The target is an HNH domain-containing protein from Corynebacterium.

Target sequence: MGRRKKMPVEVARVVGDRAAGRCEAMVFPVCTGGAEQLHHRKYRSRGGEHTVTNLVFICKACHDWAHAHPKESAEIGLSVHTWQEPGEVPVAYRGRPAVLDDAGGVTYSIMEG

Starting minibinder: MSRRLRRFLRRQARRLVRRAFRRVGRRGGRRNERRFLRYLARNPAFVLSVIESGDPPTIPPGMSPEFAEAVRAFVELAHESKARILREMREALR

All structures and changes in binding described here are computed predictions, and none has been checked by experiment.

The first mutant changes the binder's threonine 58 to valine and is predicted to impair binding. Thr58 sits in a loop, where its hydroxyl hydrogen-bonds to the backbone of target Ala25, Ala92 and Gly95. Valine has a similar shape and keeps the main-chain bonds to target Met26 and Phe28, but it has no hydroxyl, and its added packing on Met26 and Val27 apparently fails to compensate. The starting sequence remains the working design.

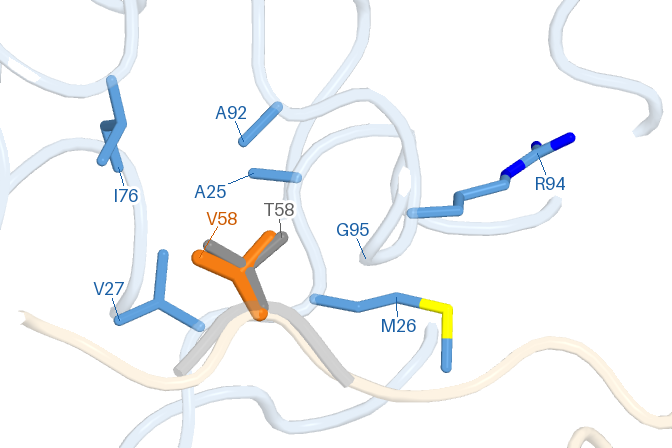
Threonine 58 to valine, with the old side chain gray, the new one orange, and target residues including Ala25, Ala92 and Gly95 blue. In every panel, a dashed line is a polar contact in that particular model; the discussion ignores those that don't recur across predictions.

Swapping aspartate 55 to phenylalanine leaves predicted binding about the same. This loop position gives up a salt bridge with target Arg22 and contact with Arg94, and the ring rests against target Arg96 instead. The new packing may offset the lost charge pair. The working design keeps Asp55.

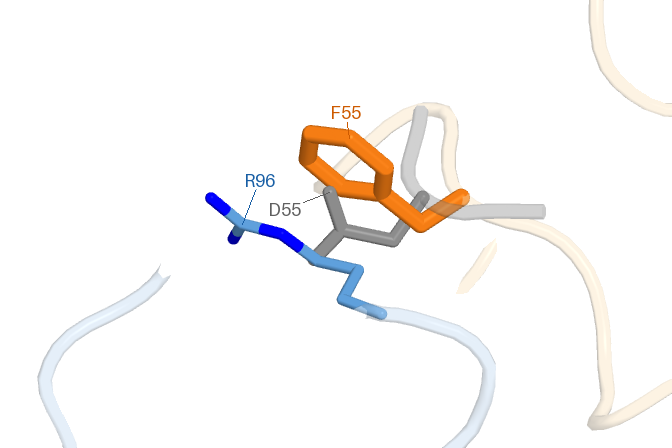
Aspartate 55 to phenylalanine beside target Arg96, with the old binder laid onto the new pose.

Proline 61 to arginine also makes little difference to predicted binding. The loop proline lies against Glu72, Glu75 and Ile76 on a target helix. Arginine exchanges that packing for a backbone hydrogen bond to Glu72 and a salt bridge with Glu75, seemingly an even trade, and is not adopted.

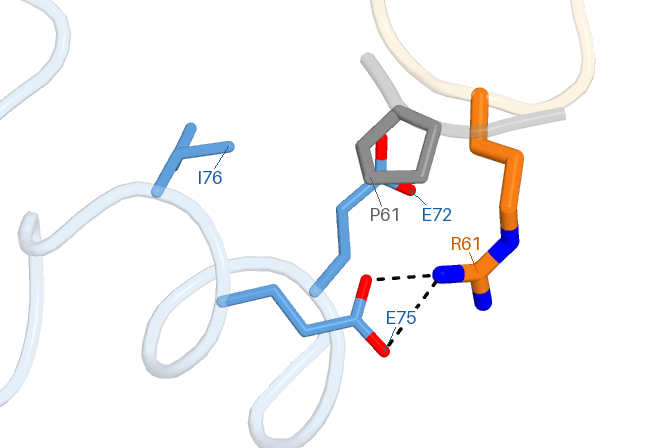
Proline 61 to arginine, with target Glu72, Glu75 and Ile76.

Changing valine 24 to leucine, in the binder's first helix, is predicted to improve binding. Neither residue makes lasting contact with the target, although binder Phe46 gains contact with target Cys31. The effect is probably indirect, perhaps through leucine's greater preference for helices or better packing within the binder. Leu24 enters the working design.

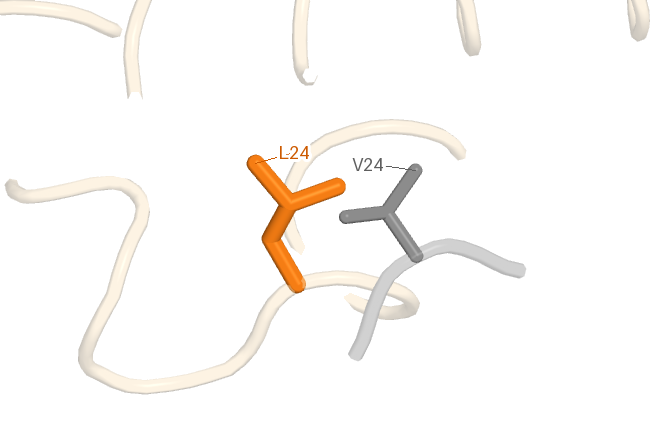
Valine 24 to leucine, with no target residue near enough to draw.

Threonine 58 to valine, repeated with Leu24 present, is predicted to impair binding severely. The hydroxyl's bonds to the target backbone disappear again, and binder Pro61 again loses contact with target Glu75 and Ile76. A short nonpolar side chain seems to offer too little in return for those bonds, so Thr58 stays.

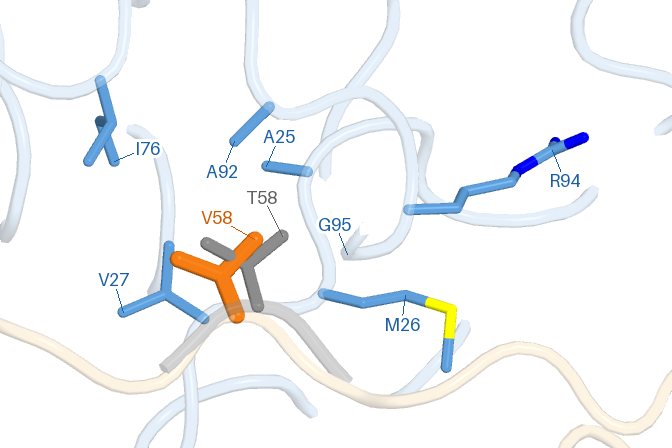
Threonine 58 to valine in the Leu24 design, with target residues including Ala25, Val27, Ala92 and Gly95.

With threonine 58 to methionine, predicted binding is essentially unchanged. Methionine forfeits the same hydrogen bonds as valine, and binder Pro61 loosens here too, but the longer side chain reaches target Trp65 and Ile76. That extra hydrophobic contact plausibly pays for the missing hydroxyl. The working design retains threonine.

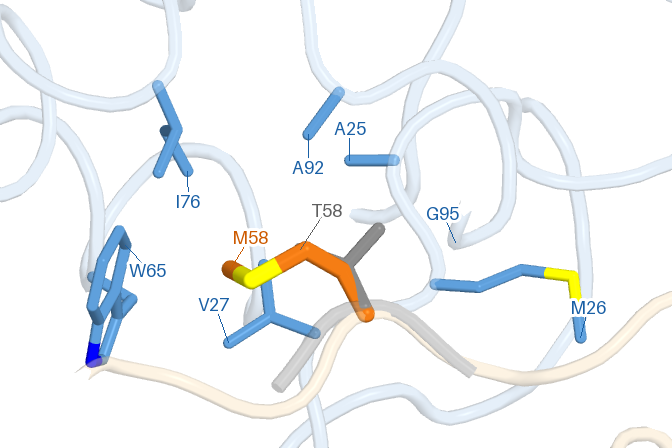
Threonine 58 to methionine, with target residues including Val27, Trp65 and Ile76.

Proline 60 to alanine is predicted to impair binding sharply. The proline ring fits against target Val27, Phe28 and Trp65. Alanine frees a backbone NH and gains a main-chain hydrogen bond with Phe28, but loses the packing, while binder Ser53 and Pro56 also lose contacts. The position appears to need more side chain than a methyl group, and the swap is dropped.

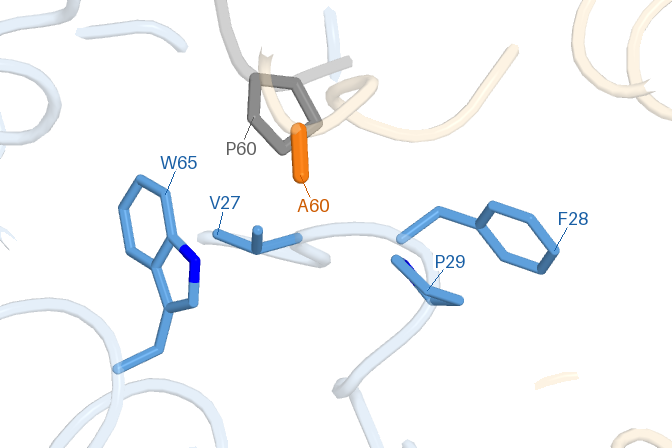
Proline 60 to alanine, with target Val27, Phe28, Pro29 and Trp65.

The next mutant combines phenylalanine 36 to tyrosine with threonine 58 to lysine, and is predicted to impair binding greatly. In the working design, Phe36 on the second helix touches target Phe28, while Thr58 is tucked against the target backbone. The mutant cannot be placed reliably on the target, so its contacts are unknown. A charged lysine may be hard to accommodate there, but neither swap can be blamed alone, and neither is kept.

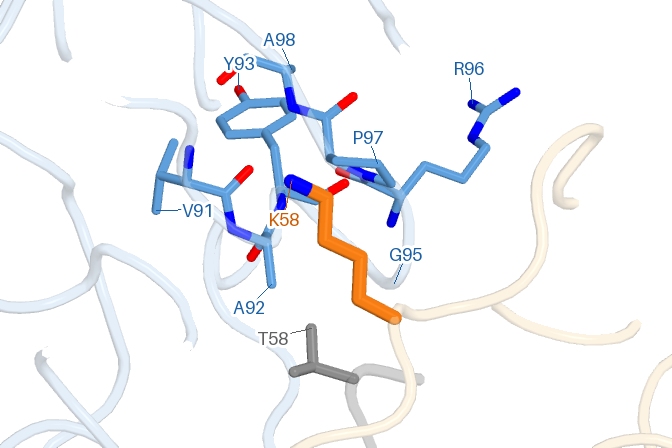
Threonine 58 to lysine, with the mutant laid onto the earlier pose near target residues including Ala92, Gly95 and Arg96.

Serine 53 to proline is predicted to improve binding. Serine hydrogen-bonds to target Arg22, whereas proline leans against it. Elsewhere a few contacts lapse, but binder Asp55 meets target Met26, binder Phe67 meets target Pro29, and the backbone of binder Gly62 bonds to target Glu72. Proline may stiffen the loop in a shape that suits the target. Pro53 joins Leu24 in the working design.

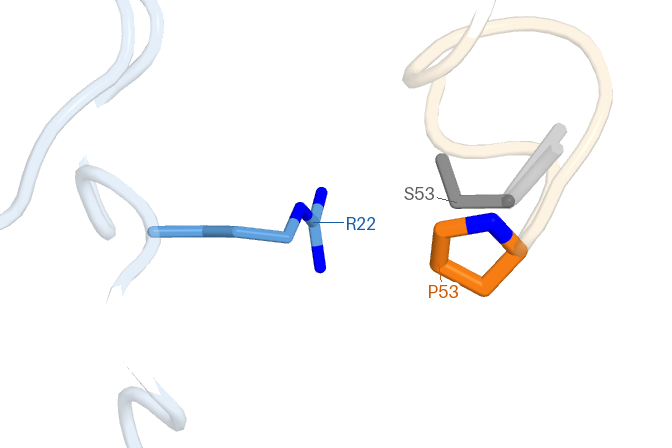
Serine 53 to proline beside target Arg22.

Swapping methionine 63 to leucine is predicted to impair binding markedly. The loop methionine only grazes target Phe28 and Pro29. Leucine sits more firmly on Phe28, yet binder Asp55, Pro56 and Pro57 lose their respective contacts with target Met26, Arg96 and Phe28. In this setting, fitting the branched side chain may disturb the rest of the loop. The swap is not taken up.

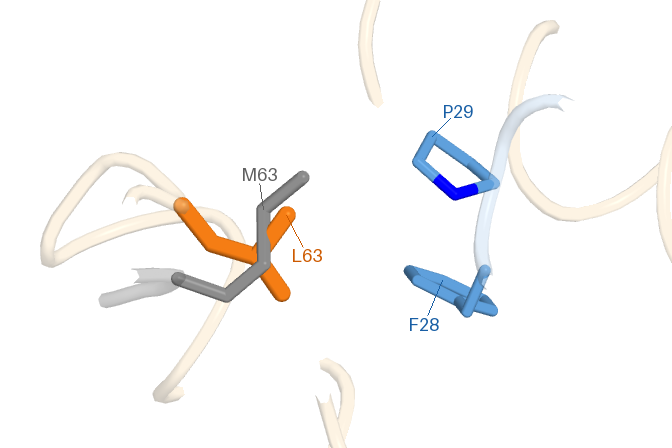
Methionine 63 to leucine, with target Phe28 and Pro29.

Aspartate 55 to alanine is expected to impair binding heavily. The salt bridge with target Arg22 is gone, and alanine scarcely reaches target Met26 and Arg94. Since phenylalanine is tolerated in the starting design, the likely problem is that alanine supplies neither charge nor bulk to this arginine-rich patch. Asp55 stays.

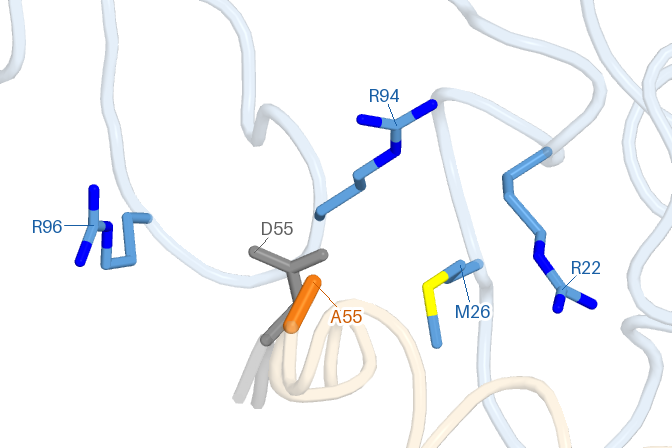
Aspartate 55 to alanine, with target Arg22, Met26, Arg94 and Arg96.

For proline 57 to glutamine, the prediction is badly impaired binding. Binder Pro57 rests on target Phe28, and the mutant has no trustworthy bound structure to compare with it. A flexible polar residue could cost both that contact and the loop's rigidity next to Thr58. The proline is retained.

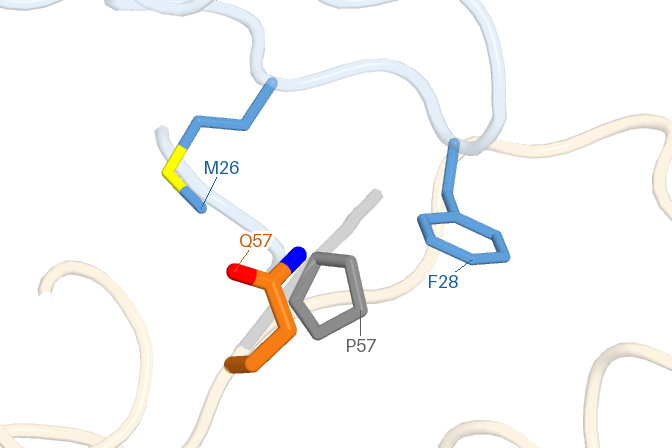
Proline 57 to glutamine near target Met26 and Phe28, with the mutant laid onto the earlier pose.

Together, tyrosine 39 to isoleucine and glycine 54 to tryptophan are predicted to impair binding strongly. Tyr39, on the binder's second helix, covers target Phe28, Pro29 and Cys31 and hydrogen-bonds to the Cys31 backbone. Isoleucine reaches only Pro29, though binder Asn43 forms new bonds to the target backbone nearby. Loop position 54 makes no lasting target contact with either residue. Losing the tyrosine is a plausible cause, but so is straining the loop by replacing its glycine. Both swaps are set aside.

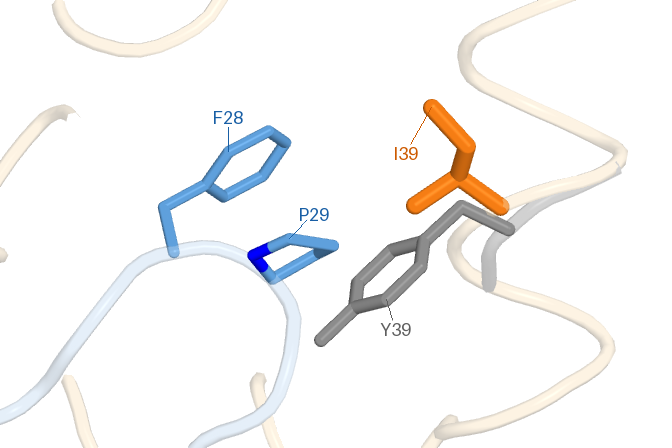
Tyrosine 39 to isoleucine near target Phe28 and Pro29, with the old binder laid onto the new pose.

Methionine 63 to tryptophan is predicted to impair binding by a wide margin. In place of methionine's light touch on target Phe28 and Pro29, the indole settles on Pro29, and neighboring binder Gly62 loses its bond to target Glu72. The ring may be too bulky for this stretch of loop, and it is not kept.

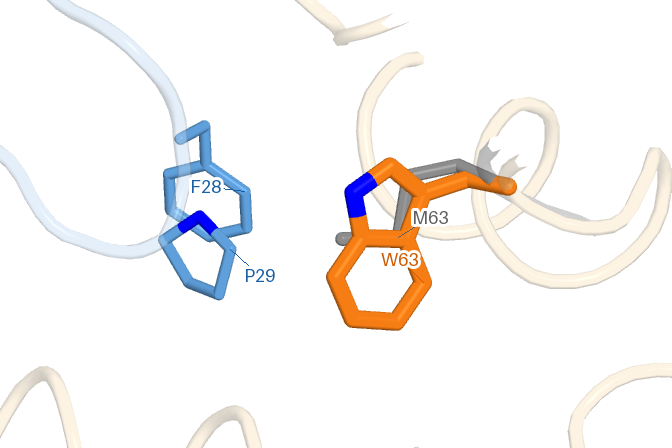
Methionine 63 to tryptophan, with target Phe28 and Pro29.

Changing methionine 63 to alanine likewise greatly impairs predicted binding. Alanine has no persistent contact with the target, the Gly62 bond is lost again, and binder Asp55 leaves target Met26. Even a lightly touching methionine seems to fill space that supports the loop. The working design is unchanged.

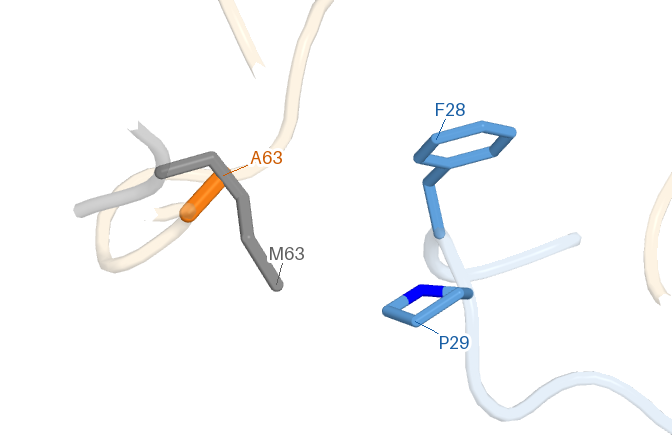
Methionine 63 to alanine, with target Phe28 and Pro29.

A mutant pairing phenylalanine 36 to leucine with proline 60 to arginine is predicted to improve binding. Leu36 preserves the contact with target Phe28. Arg60 gives up proline's contact with target Val27 but keeps Trp65, adds Pro29, makes a main-chain hydrogen bond with Phe28 and forms a salt bridge with Glu72. Its long aliphatic stem and charged tip seem well matched to a hydrophobic surface bordered by an acid. Binder Asp55 also gains a salt bridge with target Arg94, while binder Pro56 and Pro57 lose packing. The gain cannot be assigned to either swap alone, and both enter the working design.

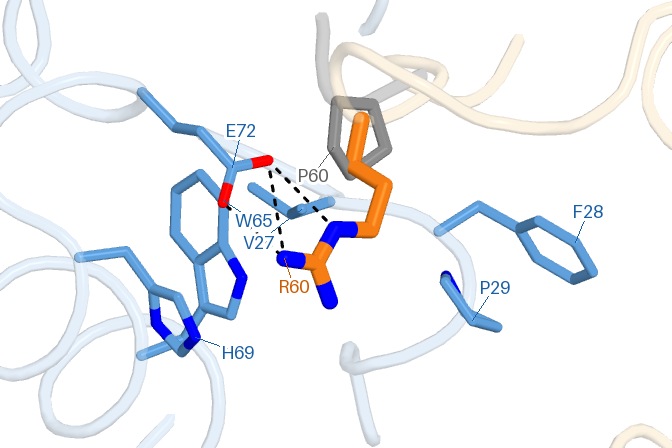
Proline 60 to arginine, with target residues including Phe28, Pro29, Trp65 and Glu72.

Proline 61 to phenylalanine is predicted to impair binding steeply. Packing shifts from target Glu72 and Ile76 to Glu72 and Glu75, with a new backbone bond to Glu72. Meanwhile binder Arg60 loses its salt bridge and binder Ile59 comes off target Phe28. Arginine at 61 is tolerated in the starting design, so the cost may lie in disturbing these neighbors more than in losing proline itself. Pro61 stays.

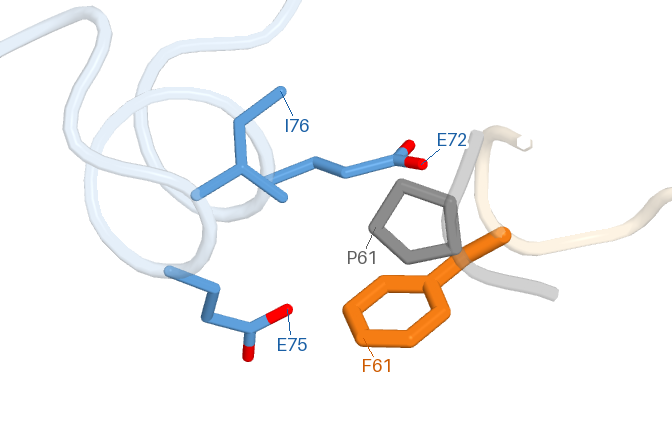
Proline 61 to phenylalanine, with target Glu72, Glu75 and Ile76.

Swapping arginine 60 to alanine is expected to impair binding severely. Alanine keeps the main-chain bond with target Phe28 and still touches Trp65, but loses Pro29 and the salt bridge with Glu72. With no contacts changing elsewhere, the arginine side chain itself appears valuable, and it is retained. This comparison does not show how it would fare against proline without Leu36.

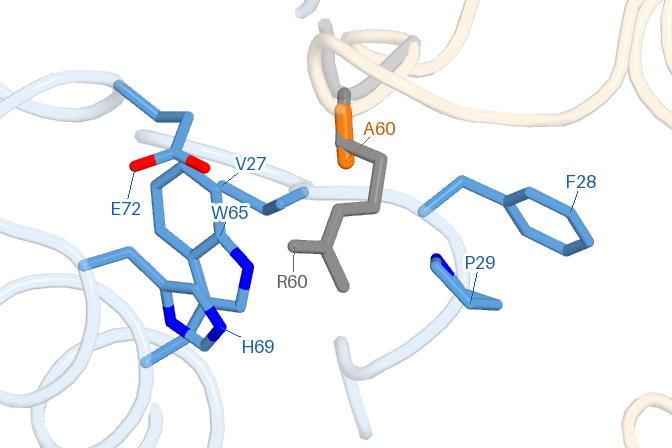
Arginine 60 to alanine, with target residues including Phe28, Pro29, Trp65 and Glu72.

Methionine 63 to leucine, now alongside Leu36 and Arg60, is predicted to improve binding. Both side chains lie against target Phe28 and Pro29. Binder Thr58 gains a hydrogen bond to the backbone of target Ala92, and binder Phe46 loses contact with Phe28. These small differences do not fully explain the reversal from the earlier result, though the swaps at 36 and 60 may have reshaped the space around Phe28 to suit leucine. Leu63 is carried forward.

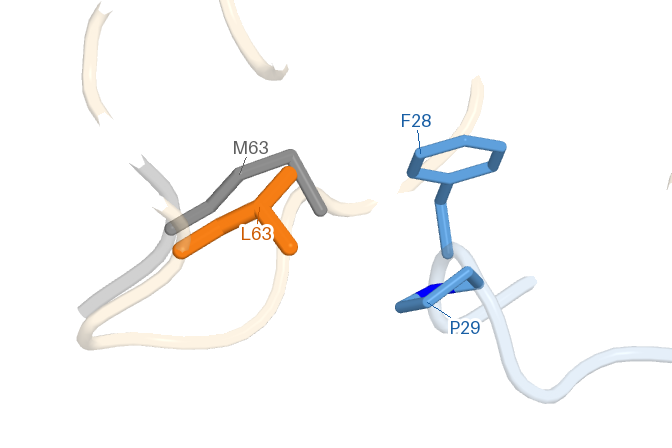
Methionine 63 to leucine in the design carrying Leu36 and Arg60, with target Phe28 and Pro29.

The best design of the series carries Leu24, Leu36, Pro53, Arg60 and Leu63. It is predicted to bind far better than the starting minibinder, and its interface is modelled with confidence.

Final sequence: MSRRLRRFLRRQARRLVRRAFRRLGRRGGRRNERRLLRYLARNPAFVLSVIEPGDPPTIRPGLSPEFAEAVRAFVELAHESKARILREMREALR

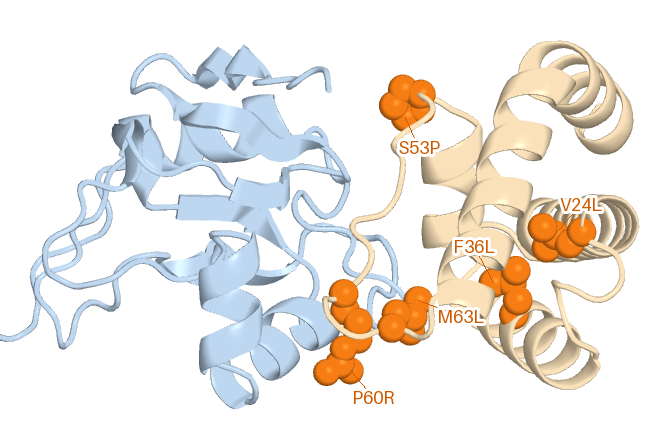
The whole final complex, with the target pale blue, the binder pale orange and the side chains that differ from the start as orange spheres.

The predictions favor a binder that surrounds target Phe28 and Pro29 with hydrophobic side chains and runs a loop along the adjoining backbone. Binder Leu36, Tyr39, Ile59, Leu63, Phe67 and Val71 enclose Phe28, with Tyr39 also bonding to the backbone of target Cys31, while Phe46 covers target Met26 and Cys31. In the binder's loop, position 58 needs either threonine's hydroxyl or a reach like methionine's. Position 60 needs substantial packing near target Trp65, and arginine adds a salt bridge to Glu72. Position 55 should offer the target's arginines a negative charge or a broad surface. Proline is favored at 53 and worth keeping at 57 and 61, and leucine helps at 24 without steady contact with the target.

The predictions argue against alanine at binder positions 55, 60 and 63, valine at 58, glutamine at 57, phenylalanine at 61 and tryptophan at 63. Tyr36 with Lys58 and Ile39 with Trp54 are disfavored as pairs. Position 63 prefers a medium-sized hydrophobic residue, but the choice between methionine and leucine depends on its surroundings and should be checked again whenever they change.